# Side-chain swaps in a minibinder against CheX

The target was the chemotaxis protein CheX from Eubacteriales.

Target sequence: MNLRIQEVFLLLIDQVLKDVTDQVGGIRLYRNDTLPSGEVCTMHATFEGGYHATLVLCAELPLLTRLAQRMLQQEHVSAQDIEDLAKEYFNVICGHIAVGLFRAEHISSRFSVPHASVGSYTPEKDTDAQSVLNYVSDQNENAQIIHCVLNESKSIKE

Starting binder sequence: VRSEREEKRELAEAYLNDSFSYRKERAEEALRAKKNGERKSRARRRARMIKRFLEVAVPDFEDVGNPPVIREVEEIFELMRKVLDR

Nothing here was measured: every structure and every effect on binding came from a computational prediction.

Design 1. The swap Arg46Lys was made in the second helix of the starting binder, where the arginine rested against the target's Asp84. It was flagged as probably indistinguishable in predicted binding from the parent, meaning the best design so far. The lysine only grazed Asp84 but kept the positive charge, which may have been enough beside this acidic residue. The parent stayed as it was.

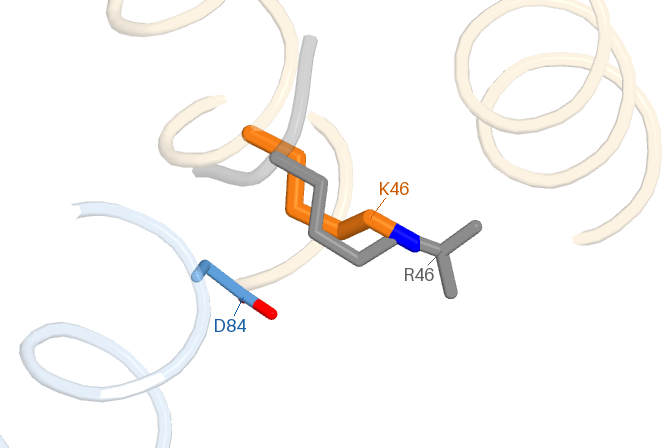
Arg46Lys beside the target's Asp84, with the old side chain in gray, the new one in orange and target residues in blue. Here and below, any dashes link polar atoms that lie close in one sampled model; the discussion ignores those that don't recur across predictions.

Design 2. Arg23Gln replaced an arginine in the binder's first helix that formed a salt bridge with the target's Glu88. If tested, the model suggested, this design should come out ahead of the parent. The glutamine made only glancing contact with the target's Glu88, Asn91 and Val92, so the contacts did not explain the gain. Burying a charge carries a cost that a salt bridge does not always repay, which was one possible reason. Gln23 was carried forward.

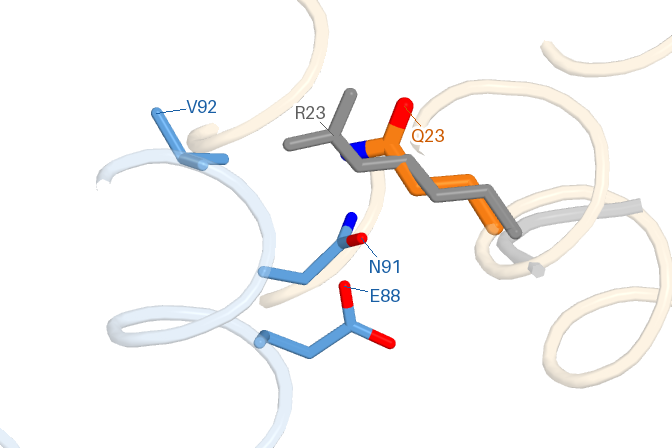
Arg23Gln with the target's Glu88, Asn91 and Val92.

Design 3. Asp60Glu lengthened an acidic side chain in the second helix that, in this parent, just brushed the target's His96 and Arg103. The swap could be thought of as an upgrade to predicted binding. The glutamate lay against His96 and made both a salt bridge and a backbone hydrogen bond with Arg103. Its extra carbon probably gave it the reach that aspartate lacked. This design became the parent.

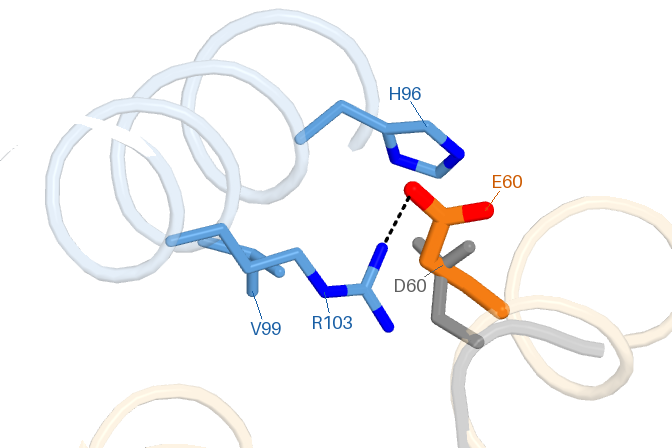
Asp60Glu with the target's His96, Val99 and Arg103.

Design 4. Val56Tyr put a large aromatic residue in the second helix, where the valine touched the target's Gln23 and Val24. Toward CheX, the variant was predicted to be about as good a binder as the parent. The tyrosine hydrogen-bonded to the target's Asp19 and spread across Val20, Gln23, Val24, Val92 and His96. Why this wider footprint brought no clear gain was not evident from the contacts. The parent kept its valine.

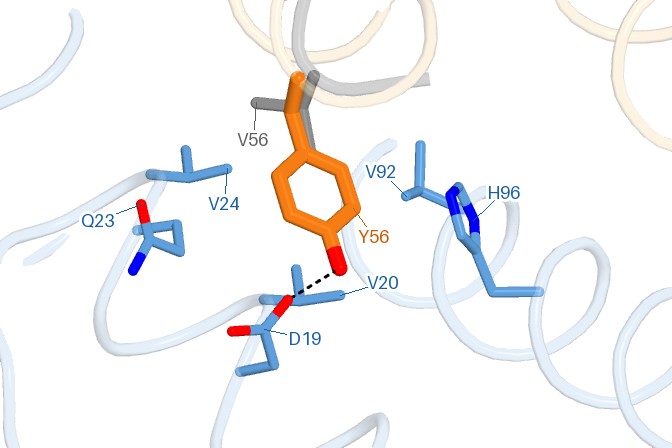
Val56Tyr with the target's Asp19, Val20, Gln23, Val24, Val92 and His96.

Design 5. Ala14Ile, Tyr15Leu and Arg48Lys came together. In the first helix, Ala14 had scarcely reached the target's Ser109, while Tyr15 lay on Gly95 and Val99 and hydrogen-bonded to His96. In the second, Arg48 leaned on the target's Leu72 and hydrogen-bonded to Gln74. With all three introduced, the computed verdict for binding was improvement. Ile14 settled on the target's Ala98 and Phe102, Leu15 kept Val99, and Lys48 kept Leu72. The old side chains' hydrogen bonds disappeared, as did one from the binder's Ser19 to the target's Asn91. Better coverage of a nonpolar patch may have outweighed these losses, though no single swap could be credited. All three were retained.

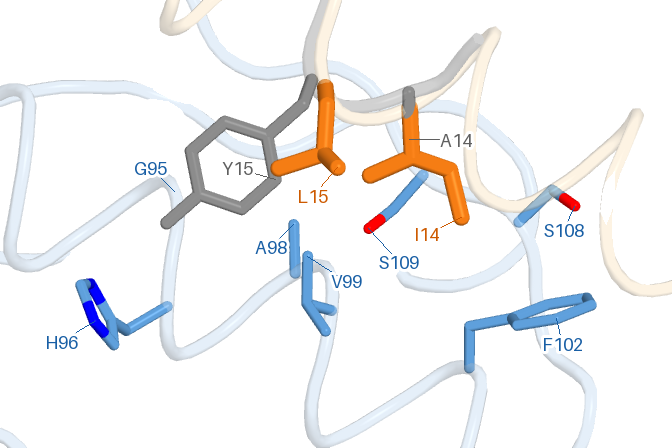
Tyr15Leu and Ala14Ile with the target's Gly95, His96, Ala98, Val99, Phe102, Ser108 and Ser109.

Design 6. Val56Tyr was tried again on the new parent, whose valine still touched the target's Gln23 and Val24. So altered, the binder was predicted to bind the target more readily. The ring covered much the same surface as in design 4 and now also pressed against the target's Asp19, besides hydrogen-bonding to it. Elsewhere, the binder's Arg46 lost a salt bridge with Asp84, and its Arg52 lost a hydrogen bond to the backbone of the target's Gln23. The value of the swap evidently depended on its background: perhaps removing Tyr15, which also contacted the target's His96, had let the new ring sit better. Tyr56 was kept.

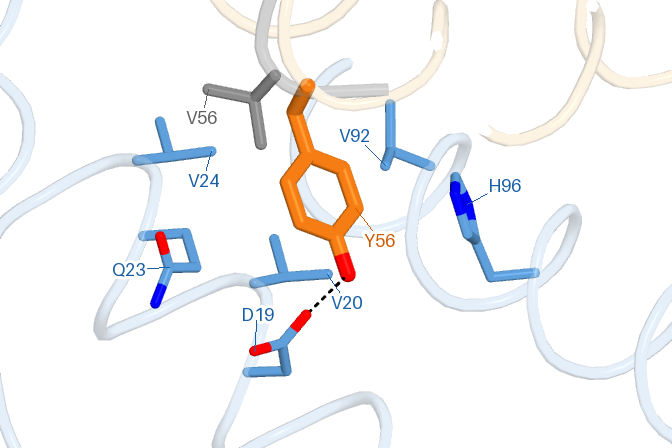
Val56Tyr in the parent from design 5, with the target's Asp19, Val20, Gln23, Val24, Val92 and His96.

Design 7. Asp18Glu extended a first-helix residue that sat against the target's strand at Arg110 and Phe111, with a salt bridge to the arginine and a hydrogen bond to the phenylalanine's backbone. It was flagged as probably looser than the parent in the prediction. The glutamate kept the hydrogen bond but lost the salt bridge, and the binder's Asn17 came away from Arg110, although Arg52 regained its backbone hydrogen bond to the target. The shorter aspartate seemed to place its charge where it could serve both partners. The swap was dropped.

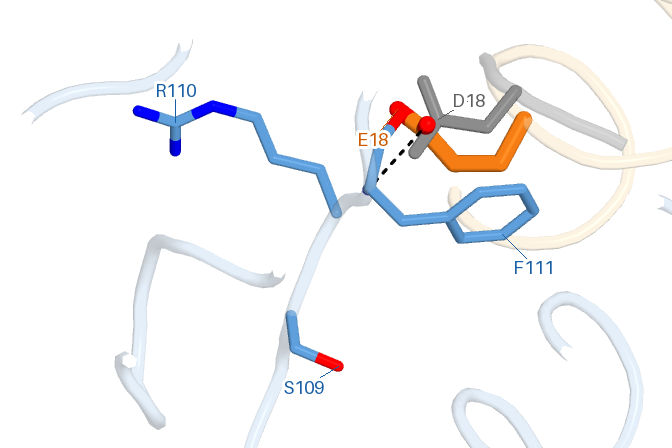
Asp18Glu with the target's Ser109, Arg110 and Phe111.

Design 8. Arg42Leu, Arg45Asp and Glu60Pro all fell in the second helix. Arg42 had touched the target's Gln80 and paired with Asp84, Arg45 had touched Leu72 and paired with Asp81, and Glu60 had paired with Arg103. If tested, this design would be expected to come out far behind the parent. Leu42 kept only Gln80, Asp45 brought a negative charge close to the target's Asp81, and Pro60 rested on His96. The original salt bridges were gone, and new ones from the binder's Arg26 to Asp84 and Glu88 did not compensate. Charge repulsion and proline's tendency to disrupt helices were plausible causes, but could not be separated. None of the swaps was kept.

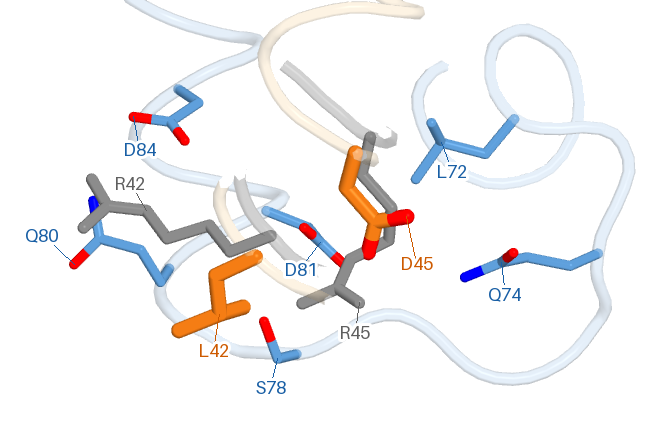
Arg45Asp and Arg42Leu with the target's Leu72, Gln74, Ser78, Gln80, Asp81 and Asp84.

Design 9. Glu7His changed a residue early in the first helix that hydrogen-bonded to His106 in a target loop. It was best thought of as a neutral swap for predicted binding. The histidine lay against His106 instead, and the binder's Glu60 regained a backbone hydrogen bond with Arg103. One modest contact at the rim had apparently been traded for another. Glu7 remained.

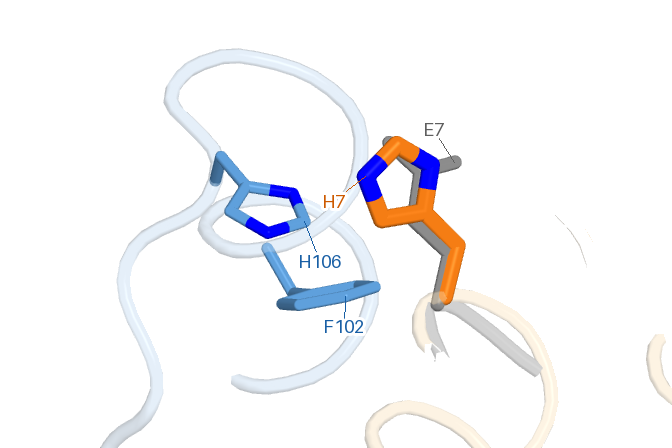
Glu7His with the target's Phe102 and His106.

Design 10. Ile14Phe enlarged the first-helix side chain that nestled among the target's Ala98, Val99 and Phe102. Against CheX, the variant was modelled as a far worse binder than the parent. The ring kept Ala98 but left Val99 and Phe102 for Ser109 and Arg110, and the binder's Asn17 lost its contact with Arg110. Phenylalanine was probably too bulky for the space that isoleucine filled, so being hydrophobic was not enough. Ile14 stayed.

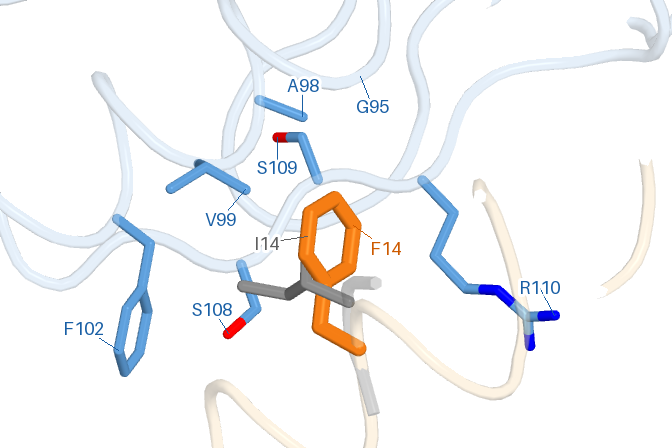
Ile14Phe with the target's Gly95, Ala98, Val99, Phe102, Ser108, Ser109 and Arg110.

Design 11. Arg42Lys exchanged one basic residue for another where the second helix touched the target's Gln80 and formed a salt bridge with Asp84. Once it was introduced, the predicted verdict for binding was impairment. The lysine kept Gln80 but not the salt bridge. The binder's Arg46 paired with Asp84 instead, and its Glu7 lost the hydrogen bond to His106. Arginine's longer reach and broad charged tip likely suited this position better. The parent was unchanged.

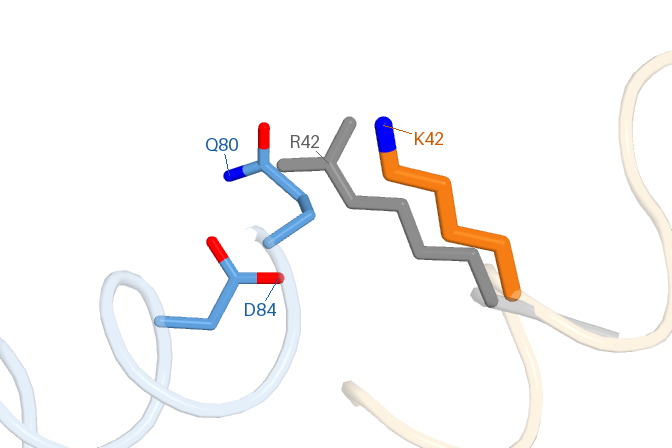
Arg42Lys with the target's Gln80 and Asp84.

Design 12. Glu10Thr, Asp18Met and Tyr56Leu spanned both helices. Glu10 had lain against the target's Phe102, Asp18 had held Arg110 and Phe111, and Tyr56 had covered the surface from Asp19 to His96. With these swaps, the binder was predicted to bind much less readily. Thr10 made no lasting contact, Met18 only skimmed the target's Asn91 and Phe111, and Leu56 retained just the target's Gln23. The binder's Asn17 and Ser19 also lost contacts. Weakening several sites at once probably explained the drop, though each swap's share was unknown. All three were discarded.

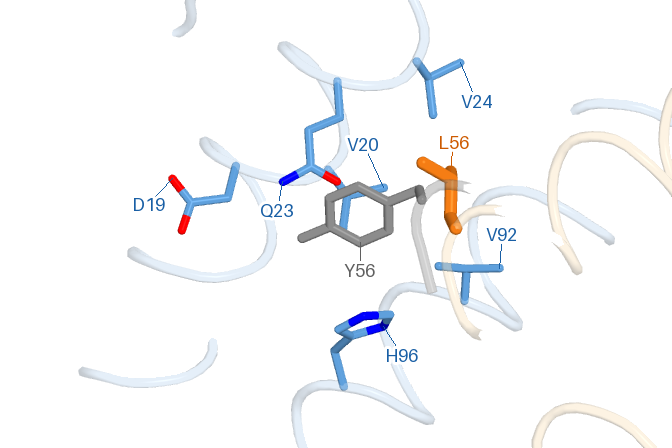
Tyr56Leu with the target's Asp19, Val20, Gln23, Val24, Val92 and His96.

Design 13. Glu60His returned to the second-helix position that formed a salt bridge with the target's Arg103. It was flagged as probably tighter than the parent in the model. The histidine lay against the target's His96, hydrogen-bonded to Asp19 and made a backbone hydrogen bond with Arg103. Next door, the binder's Phe61 came to rest on His96 and Val99. Together with design 3, this suggested that reaching the surface around His96 mattered more than carrying a negative charge. His60 passed into the parent.

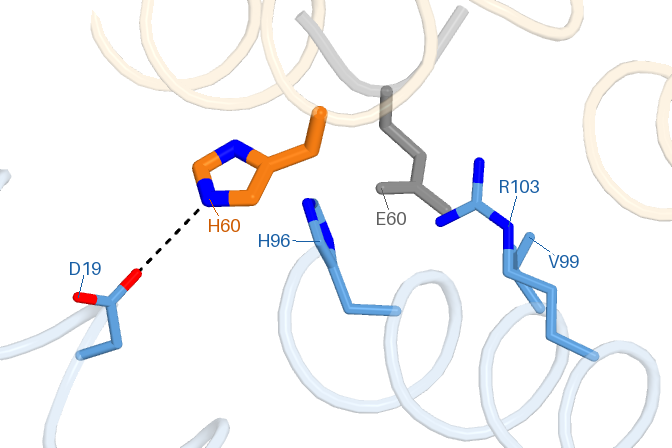
Glu60His with the target's Asp19, His96, Val99 and Arg103.

Design 14. Leu11Ile and Ser19Ala in the first helix were combined with Arg45Ala and Ala57Thr in the second. Leu11 had touched the target's Phe102, and Ser19 had made a backbone hydrogen bond with Asn91. Arg45 had contacted the target's Leu72 and paired with Asp81, while Ala57 had hardly reached His96. If tested, the combination should come out ahead of the parent, according to the prediction. Ile11 spanned the target's Val99, Phe102 and Arg103, and Thr57 sat against His96 and hydrogen-bonded to it. Ala19 kept the backbone bond, and Ala45 kept only Leu72. The binder's Phe61 gained contact with Arg103, while His60 lost its backbone bond there. A closer fit along this target helix may have outweighed the lost salt bridge, although no swap was isolated. All four were carried forward.

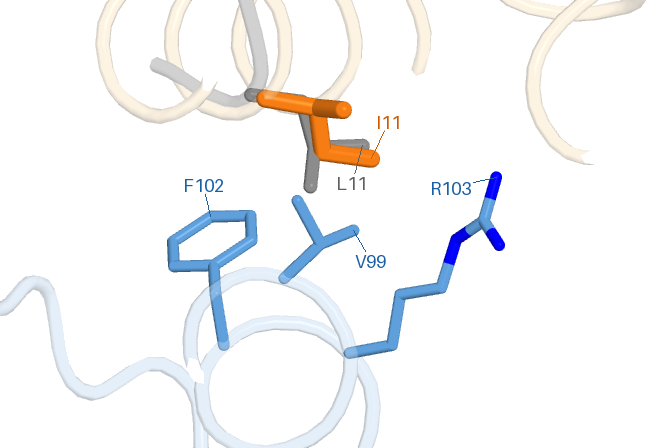
Leu11Ile with the target's Val99, Phe102 and Arg103.

Design 15. Ala19Glu added length and charge at a first-helix position whose contact was a backbone hydrogen bond with the target's Asn91. It amounted to a neutral swap for computed binding. The bond survived and the glutamate reached the target's Val92 and Gly95, while the binder's Phe53 lost touch with Val20. The new charge found no partner, and the small gains and losses may have cancelled. Ala19 was retained.

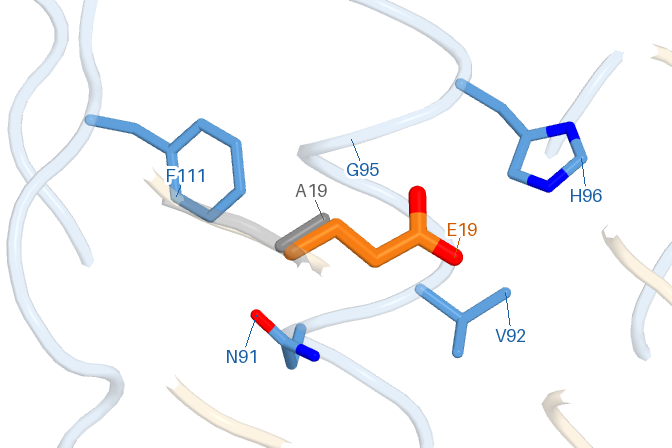
Ala19Glu with the target's Asn91, Val92, Gly95, His96 and Phe111.

Design 16. Glu7Gln, Leu15Thr, Ala19Gly and Lys48Arg were made together. Glu7 had touched the target's Phe102 and hydrogen-bonded to His106, Leu15 had covered Val99, Ala19 had bonded through the backbone with Asn91, and Lys48 had leaned on Leu72. For this target, the variant was predicted to be a much worse binder than the parent. Gln7 had no steady contact and Thr15 scarcely met Val99, while Gly19 kept its backbone bond and Arg48 added a hydrogen bond to the target's Gln74. The binder's Ile11 slipped off Val99 and Arg103, and its Asn17 off Arg110. The first helix seemed to have loosened, perhaps because threonine and glycine offer less nonpolar surface and favor helices less. Blame could not be assigned to one swap, and the set was dropped.

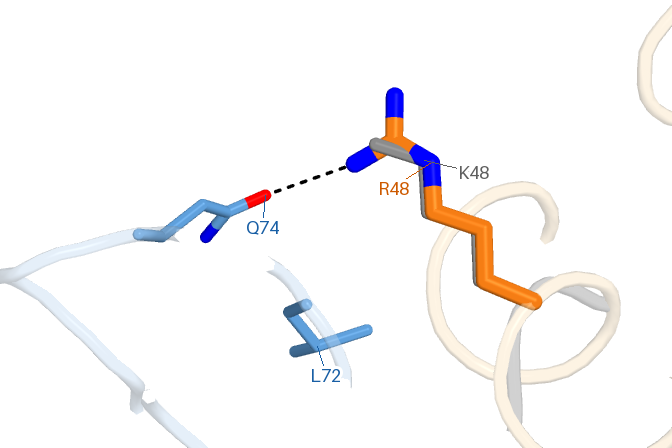
Lys48Arg with the target's Leu72 and Gln74.

Design 17. Phe53Leu shrank a second-helix residue surrounded by the target's Val20, Val24, Met71, Leu85, Glu88, Tyr89 and Val92. With the swap introduced, the modelled verdict for binding was no real change. The leucine gave up Val20 and Leu85 but kept the rest. Elsewhere, the binder's Arg2 reached His106 and its Arg46 formed a salt bridge with Glu88. The mostly nonpolar pocket apparently accepted a large aliphatic side chain as well as a ring. Phe53 stayed.

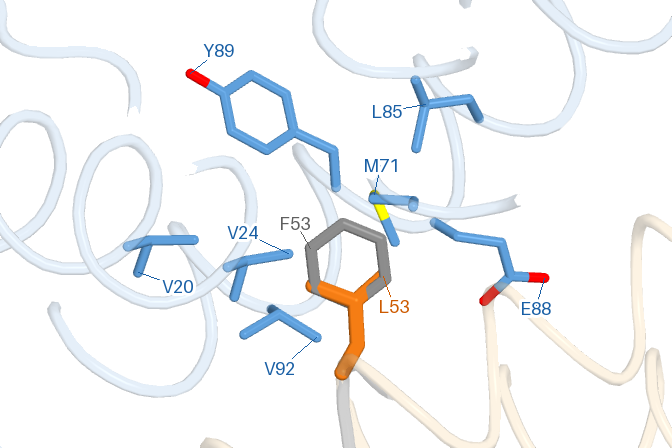
Phe53Leu with the target's Val20, Val24, Met71, Leu85, Glu88, Tyr89 and Val92.

Design 14 was the best overall, with a confidently modelled interface and far better predicted binding than the start. It carried Leu11Ile, Ala14Ile, Tyr15Leu, Ser19Ala, Arg23Gln, Arg45Ala, Arg48Lys, Val56Tyr, Ala57Thr and Glu60His.

Final binder sequence: VRSEREEKREIAEILLNDAFSYQKERAEEALRAKKNGERKSRARARAKMIKRFLEYTVPHFEDVGNPPVIREVEEIFELMRKVLDR

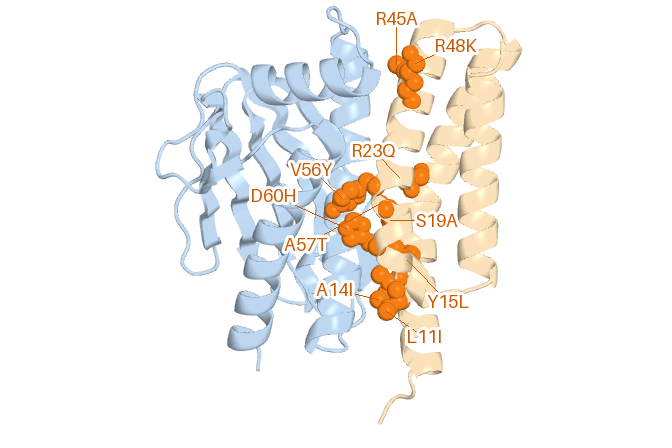
The whole final complex, with the target in pale blue, the binder in pale orange and side chains that differ from the start as orange spheres.

The predictions favored a binder that covered two largely nonpolar areas of CheX. On the target's Ala98, Val99 and Phe102, they favored medium-sized aliphatic side chains: the binder's Ile11, Ile14 and Leu15, though these arrived in groups of swaps. Around the target's Val24, Met71, Leu85 and Val92, the binder's Met49 and Phe53 supplied the nonpolar bulk, with leucine an acceptable substitute at 53. Between these areas, the target's His96 was met by the binder's Tyr56, Thr57, His60 and Phe61, a mix of rings and hydrogen-bonding groups. The tyrosine helped only after other positions had changed.

For charged contacts, the predictions favored the right length as well as the right sign: aspartate at binder position 18 for the target's Arg110 and Phe111 backbone, and arginine at 42 for the target's Asp84. Salt bridges from binder positions 23, 45 and 60 could be given up. The swaps to avoid were phenylalanine at 14, glutamate at 18 and lysine at 42. On the weaker evidence of combined swaps, the predictions also argued against an acid facing the target's Asp81, proline or glycine within the binder's helices, and smaller side chains that left the target's Val99 or His96 less covered.